Antibody Fv variants against a Bacillus group-specific protein

Target, a group-specific protein from Bacillus: MRVFFRSESGELILDSKNEDVASLMAVLRETNSIKIGLFNYDVKKYKLEYYRHPKNEEPEKELNIILERNYNDQ

Starting Fv, numbered sequentially along each chain: VH: QVQLVQSGAEVKKPGSSVKVSCKASGYTFTSHDIHWVRQAPGQGLEWMGWINPKNGNTQYNEKFKGRVTITADKSTSTAYMELSSLRSEDTAVYYCARLNDSLDYWGQGTTVTVSS VL: DIQMTQSPSSLSASVGDRVTITCKASQNIYILLAWYQQKPGKAPKSLISSSSTLQSGVPSRFSGSGSGTDFTLTISSLQPEDFATYFCQQQFSQTVTFGQGTKVEIK

Modelled complex:
């Protein structure tokens, strides 16, 4: 499953292919935070999206993780 | 409001060390990393390193490995950058800057001149 | 290290011109790029963070765009106070790098 880390306005901050989603979710639910580049973020919400690709018989799914800047630790 | 005030200009001989101070005011000192950036005459910006004043963690530009030390004193809200084994190539203006969404507030700069 | 290459190194322009400066990263940095303005004898000033987010107090004639490796700073109508040197900076690595700078001069 692909995982996308996005800003609240939807801009892509980071993505990851073939992510072990169970392990990632276990860590993020516990910590509610991630550092990407120079910045610390809090997780705002998780959005699982399903869609049908014309070339694939199985539905595709993507996990979108919406991040907010943590201004208490820069 | 937010202000970073640096120590005064320095003239140094090759082989010596310089320690530049950066006193922060107008915000919570421990909430923002402090970066050090230098600029030689007529040249671009060169990043030296950063410190997290909350926990003392640092990151350095490999170019300066072993010659640069960045520290912070929480009790005085002051960051320091020390550069040792000075060479003529180290002649530059040295800036401290606060990290927010970007390096949003900069000190006035400290001119360090290295000459024999 | 992530290398940041700006183009052009310098340009000459007139008041009212549209000015475009580009910055290319040696690897994908997503949107994590900032732009700075520097006038002679002064510290740099932050203009843009996260590729396109205008910083407080920065005139709306400044805009940024791009993601991945290619980024652009645009000044829609150059003003006398905009003659300066501009730097990009990647925000993706914990080891910071700047572009070499672009000097915007009066024609």
């Amino acid at each position: 499953m692909r995982v996308f880390f996005r800003s609240e306005s939807g801009e892509l901050i980071l993505d990851s292919k073939n992510e072990d989603v169970a392990s990632l979710m276990a860590v993020l639910r516990e910590t509610n935070s991630i550092k990407i580049g120079l910045f610390n973020y809090d997780v705002k919400k998780y959005k699982l999206e399903y869609y049908r690709h014309p070339k694939n018989e199985e539905p595709e799914k993507e996990l979108n993780i919406i991040l907010e800047r943590n201004y208490n630790d820069q | 409001q937010v202000q970073l005030v640096q120590s005064g200009a320095e003239v140094k001989k090759p082989g010596s060390s310089v320690k530049v101070s950066c006193k922060a005011s107008g915000y919570t000192f421990t909430s923002h990393d402090i970066h050090w950036v230098r600029q030689a005459p007529g040249q671009g910006l060169e990043w030296m390193g950063w410190i997290n004043p909350k926990n003392g963690n640092t990151q350095y530009n490999e170019k300066f490995k072993g010659r640069v030390t960045i520290t912070a004193d929480k009790s005085t809200s002051t960051a320091y950058m020390e550069l040792s084994s000075l060479r003529s190539e180290d002649t530059a203006v040295y800036y401290c800057a606060r990290l927010n969404d970007s390096l949003d507030y900069w000190g006035q700069g400290t001119t360090v001149t290295v000459s024999s | 290290d992530i290398q940041m290459t700006q183009s052009p190194s310098s340009l000459s322009a007139s008041v009212g011109d549209r000015v475009t400066i580009t910055c290319k990263a040696s690897q994908n940095i997503y949107i994590l790029l900032a732009w700075y303005q520097q006038k002679p004898g002064k510290a740099p000033k932050s203009l843009i963070s996260s590729s396109s987010t205008l910083q407080s107090g920065v005139p709306s004639r400044f805009s940024g765009s791009g993601s991945g490796t290619d980024f652009t700073l645009t000044i829609s109508s150059l003003q006398p106070e905009d003659f300066a040197t501009y730097f990009c900076q990647q925000q993706f690595s914990q080891t910071v790098t700047f572009g070499q700078g672009t000097k915007v001069e009066i024609k």

All structures and binding outcomes here were predicted by computation, and none was measured in an experiment.

VH N100R and VL L32F together were predicted to boost binding, and the variant became the baseline. In CDR-H3, N100 had only grazed the target, whereas R100 lay against the target's Y71 and made a backbone hydrogen bond to its R69. In CDR-L1, L32 had rested on the target's F39, and the larger F32 also reached I13 and I36. An aromatic ring plausibly filled this hydrophobic patch better, though either mutation could have supplied the gain.

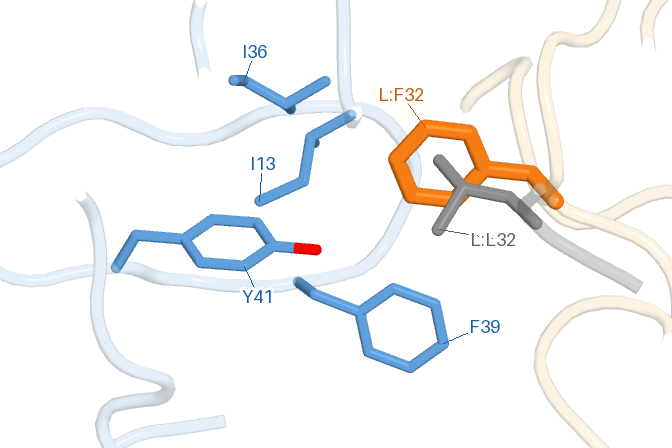
VL L32F beside target I13, I36, F39 and Y41, with the old side chain in gray, the new one in orange and target residues in blue. In every panel, a dashed line is a polar contact in that particular model; the description keeps to bonds found in a majority of the models.

VL Y30N with VL F32L ranked far lower than the baseline. Y30, in CDR-L1, had covered the target's L12, I13 and L14 and hydrogen-bonded to D15. The smaller asparagine kept only L14, while L32 hardly reached I13 and I36. Across the interface, VH D101 lost its hold on target Y71. Removing both rings probably cost too much buried surface.

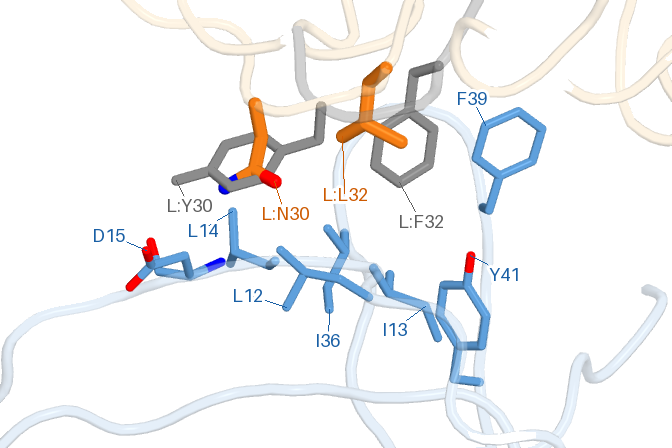
VL Y30N and F32L with target L12, I13, L14, D15, I36, F39 and Y41.

The modelled interaction got weaker with VH D33N and VH D101N. D101, in CDR-H3, had formed a salt bridge with the target's R69. N101 still hydrogen-bonded to R69 and Y71 but had no charge to pair with the arginine, a likely reason for the drop. In CDR-H1, N33 also lost most of the contact D33 had made with target Q74.

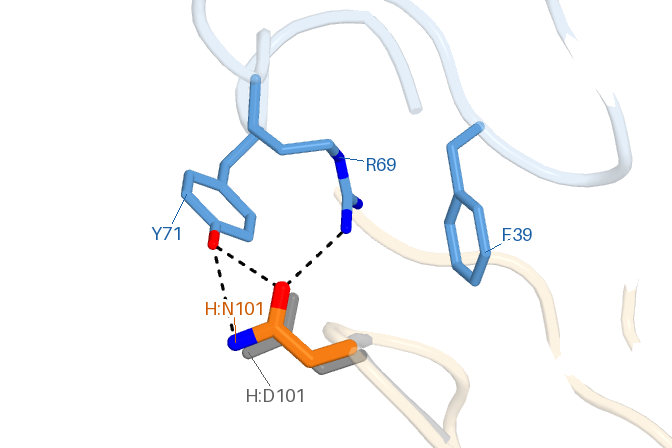
VH D101N with target F39, R69 and Y71.

A variant carrying VH D33R and VL Q94N was less likely to bind, by the model. R33 gained a backbone hydrogen bond with the target's Q74, and N94, in CDR-L3, gained a hydrogen bond to its K35. However, the arginine also brought a positive charge close to that lysine, and repulsion may have offset the new bonds.

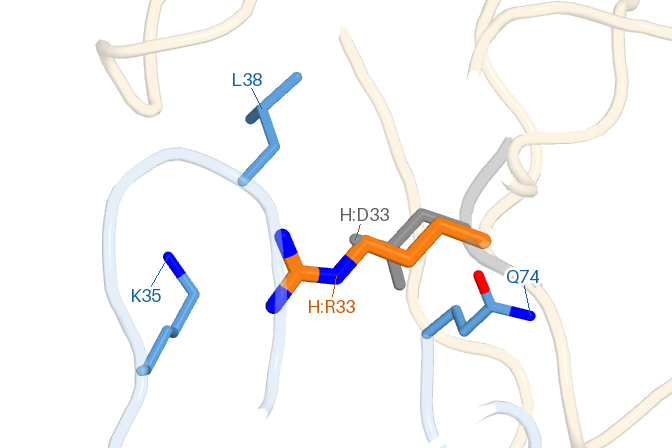
VH D33R with target K35, L38 and Q74.

VH H35F plus VH L99Y was predicted to weaken binding severely. L99, in CDR-H3, had sat against the target's L38 and F39, with H35 of CDR-H1 at the edge of L38. The variant could not be placed on the target with confidence, so its contacts offered no explanation. Crowding by the larger rings was one possibility.

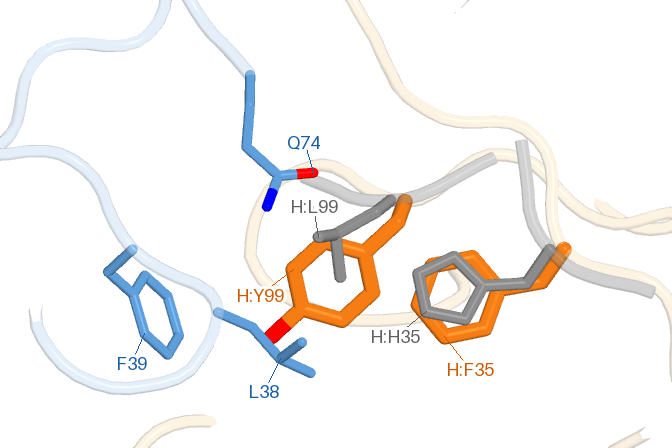
VH L99Y and H35F with target L38, F39 and Q74.

Pairing VH D101T with VL Y30V also ranked far lower, with no reliable binding geometry. Threonine lacked the charge that D101 had offered the target's R69. Valine was hydrophobic, but had neither the reach of Y30 across target L12 to L14 nor a hydroxyl for D15. Either loss might have unsettled the complex.

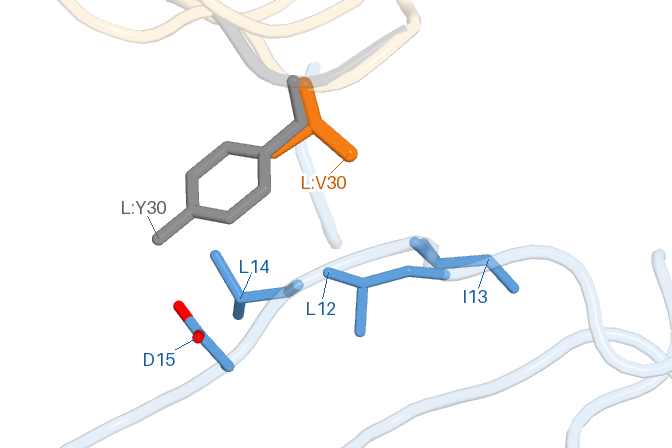
VL Y30V, laid onto the baseline's pose, with target L12, I13, L14 and D15.

VH S31N and VL I31K strengthened the modelled interaction, and both were carried into a new baseline. In CDR-L1, I31 had simply leaned on the target's E11, while K31 formed a salt bridge with it. In CDR-H1, N31 gave up the serine's backbone hydrogen bond with target Q74 and only brushed Y71, N72 and Q74. The charge pair looked the likelier source of the gain, but it was not tested alone.

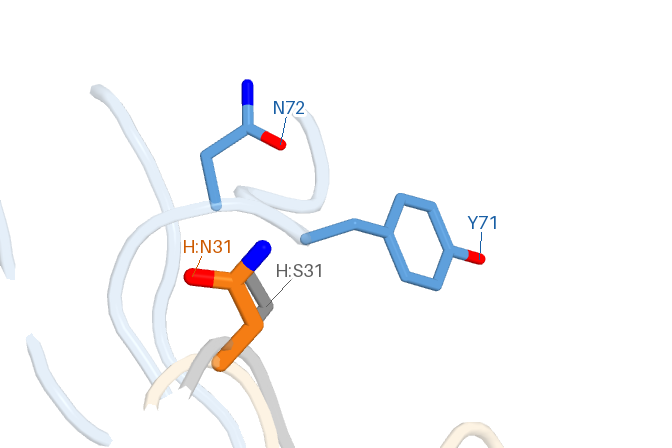
VH S31N with target Y71 and N72.

VH R100Y combined with VL F32L was predicted to diminish binding. Y100 kept the backbone bond to the target's R69 and lay against Y71 and Q74, but neighbouring VH D101 lost its contacts with Y71. L32 touched F39 and no longer spanned I13 and I36. Thinner packing at either site could have accounted for the result.

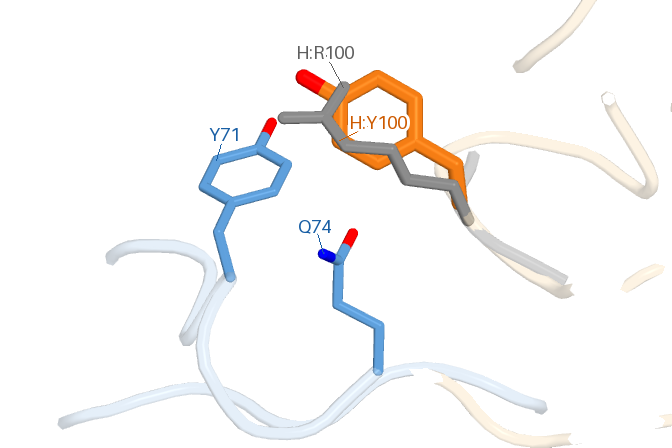
VH R100Y with target Y71 and Q74.

VH N57D, VL F32L and VL Q91L together ranked lower. Position 57, in CDR-H2, made no lasting target contact as either residue. L91, in CDR-L3, preserved the glutamine's packing on the target's L38 and F39, as well as its backbone bond with L38, which needed no particular side-chain polarity. The clearest losses were those of VL position 32 with target I13 and I36, and of VL V96 with L38. The former again suggested that leucine was too small there.

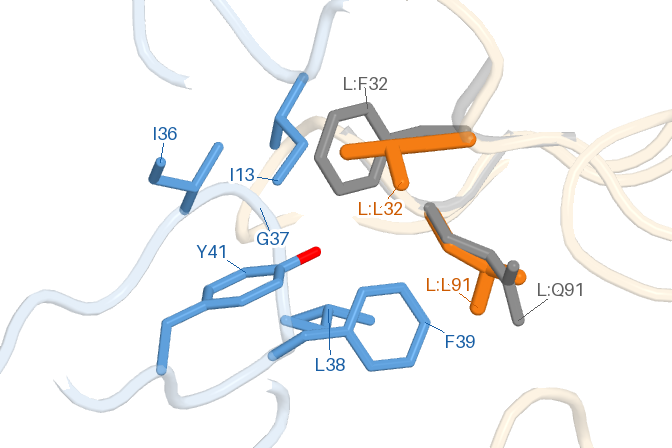
VL Q91L and F32L with target I13, I36, G37, L38, F39 and Y41.

With VH D33R and VL F32Y, the Fv was less likely to bind, by the model. Y32 kept the ring's contacts and added a hydrogen bond to the target's Y41, and R33 bonded to the backbone of its Q74. VL Q91 lost its packing on target L38, but overall the contacts did not explain the decline. Burying a hydroxyl among hydrophobic residues may have carried a cost, or the arginine may have been responsible.

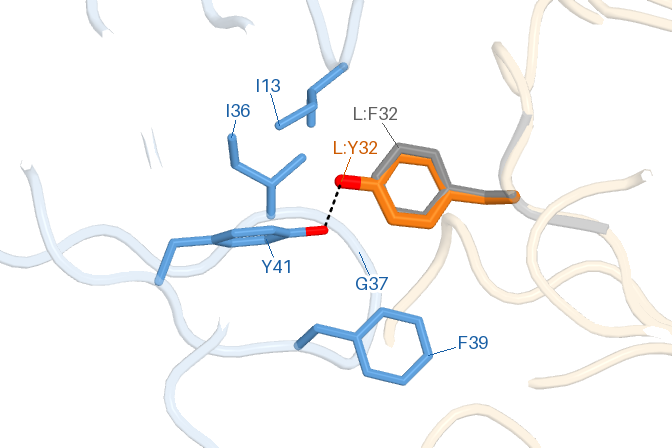
VL F32Y with target I13, I36, G37, F39 and Y41.

The modelled interaction became much weaker with VL Y30S, Q91A and S93V. S30 made a hydrogen bond to the backbone of the target's L12 but lost the tyrosine's broad packing and its bonds to D15. A91 kept contact with target F39 while losing L38, and V93, in CDR-L3, stayed peripheral. The smaller side chains probably left the hydrophobic surface poorly covered, and a new salt bridge from VH D33 to target K35 did not compensate.

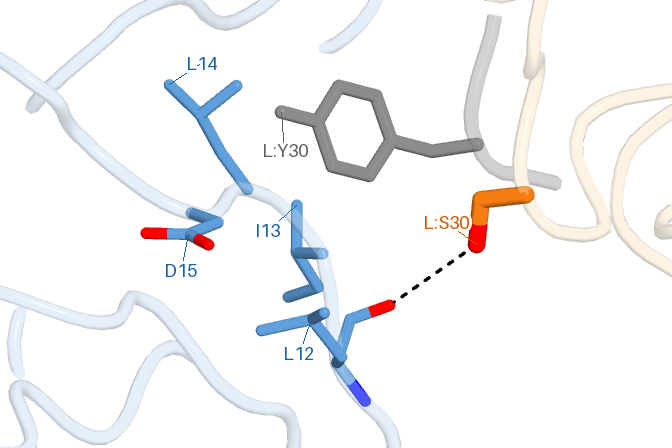
VL Y30S with target L12, I13, L14 and D15.

VH D33Y, VH D101N and VL S93T were jointly predicted to weaken binding. Y33 gained packing and a backbone bond with the target's Q74, while T93, like the serine, hardly met the target. N101 once more kept hydrogen bonds to target R69 and Y71 without the salt bridge. This recurrence supported a need for negative charge at VH 101, although the mutation was never isolated.

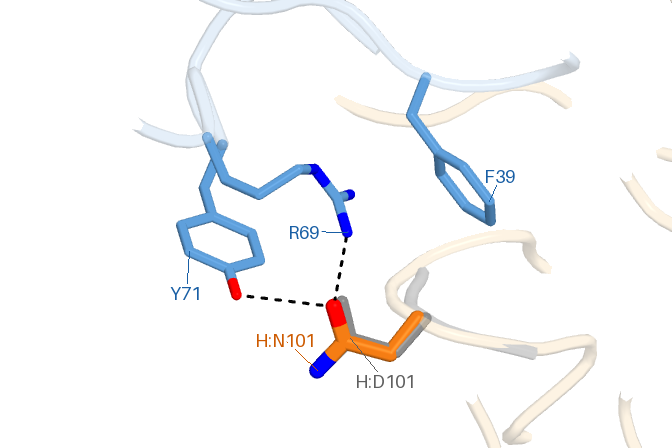
VH D101N with target F39, R69 and Y71.

VH H32Q, VH P53L and VL V96A ranked higher and were all kept in the baseline. In CDR-H1, H32 had only skimmed the target, whereas the flexible amide of Q32 hydrogen-bonded to the backbone of target Y71. Position 53, in CDR-H2, had no steady target contact before or after, and A96, in CDR-L3, lost most of the valine's packing on target L38. The new bond may have helped, as might an indirect change in loop shape from replacing proline.

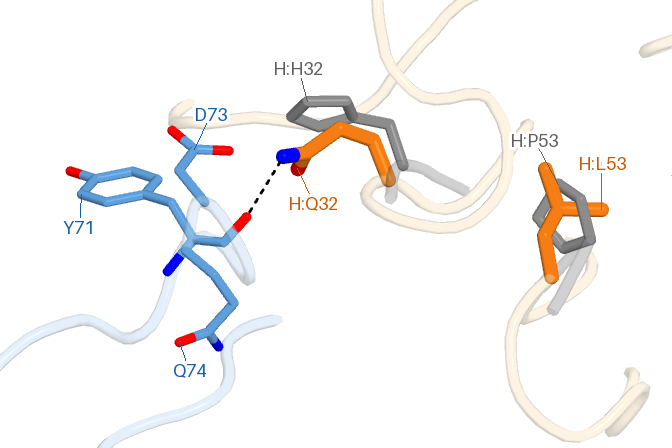
VH H32Q and P53L with target Y71, D73 and Q74.

VH R100I, VH D101L and VL F32L were predicted to diminish binding sharply, and no trustworthy complex emerged. In the baseline, R100 now formed a salt bridge with the target's D73, alongside the one from D101 to its R69. Aliphatic side chains could sustain neither. Losing both charges and the VL F32 ring plausibly removed support on both chains.

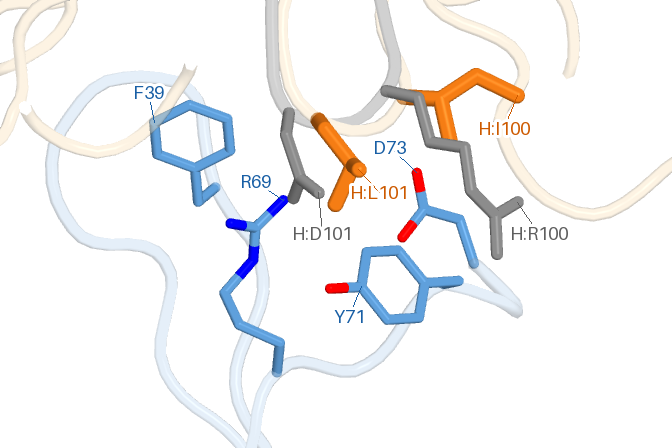
VH R100I and D101L with target F39, R69, Y71 and D73.

VH D33S with VL S93T left predicted binding about the same, and the baseline was retained. D33 had made only a glancing contact with the target's K35, and S33 formed a backbone bond with its Q74. T93 remained at the fringe of target G37 and L38. Both positions seemed to tolerate these small polar residues.

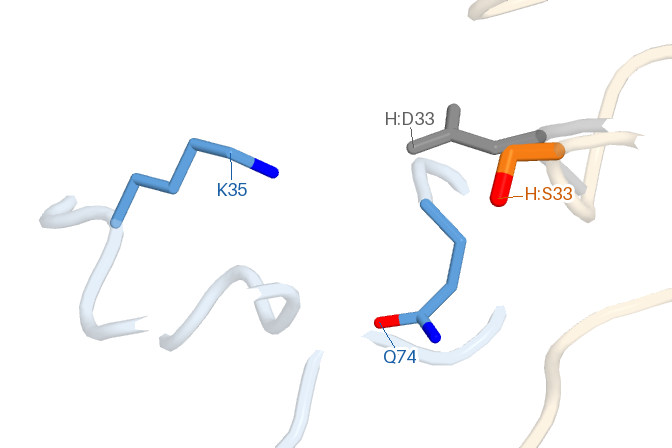
VH D33S with target K35 and Q74.

The best design carried VH S31N, H32Q, P53L and N100R with VL I31K, L32F and V96A. It ranked far higher than the starting Fv, and its interface was predicted with confidence.

Its sequence: VH: QVQLVQSGAEVKKPGSSVKVSCKASGYTFTNQDIHWVRQAPGQGLEWMGWINLKNGNTQYNEKFKGRVTITADKSTSTAYMELSSLRSEDTAVYYCARLRDSLDYWGQGTTVTVSS VL: DIQMTQSPSSLSASVGDRVTITCKASQNIYKFLAWYQQKPGKAPKSLISSSSTLQSGVPSRFSGSGSGTDFTLTISSLQPEDFATYFCQQQFSQTATFGQGTKVEIK

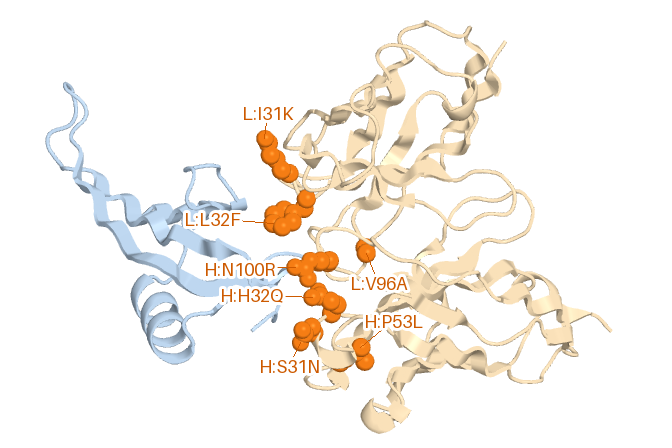
The whole final complex, with the target in pale blue, the Fv in pale orange and side chains that differ from the start as orange spheres.

For this target, the predictions favored broad hydrophobic coverage flanked by complementary charges, though every variant combined mutations and single-position preferences remained inferences. The coverage came from tyrosine at VL 30, spanning target L12 to D15, phenylalanine at VL 32 against I13, I36 and F39, and VL F92 on L14. VH L99 and VL Q91 held target L38 and F39. The favored charges were lysine at VL 31 for target E11, aspartate at VH 101 for R69, and arginine at VH 100 for D73, with both VH residues also resting on Y71. Amides at VH 31 and 32 bonded to the target's backbone at N72 and Y71.

The predictions argued against shrinking VL 30 or 32, neutralizing VH 101, putting arginine at VH 33 near target K35, or placing larger rings at VH 35 and 99 together. Added hydrogen bonds did not by themselves make a variant rank higher, particularly when packing or a salt bridge was lost.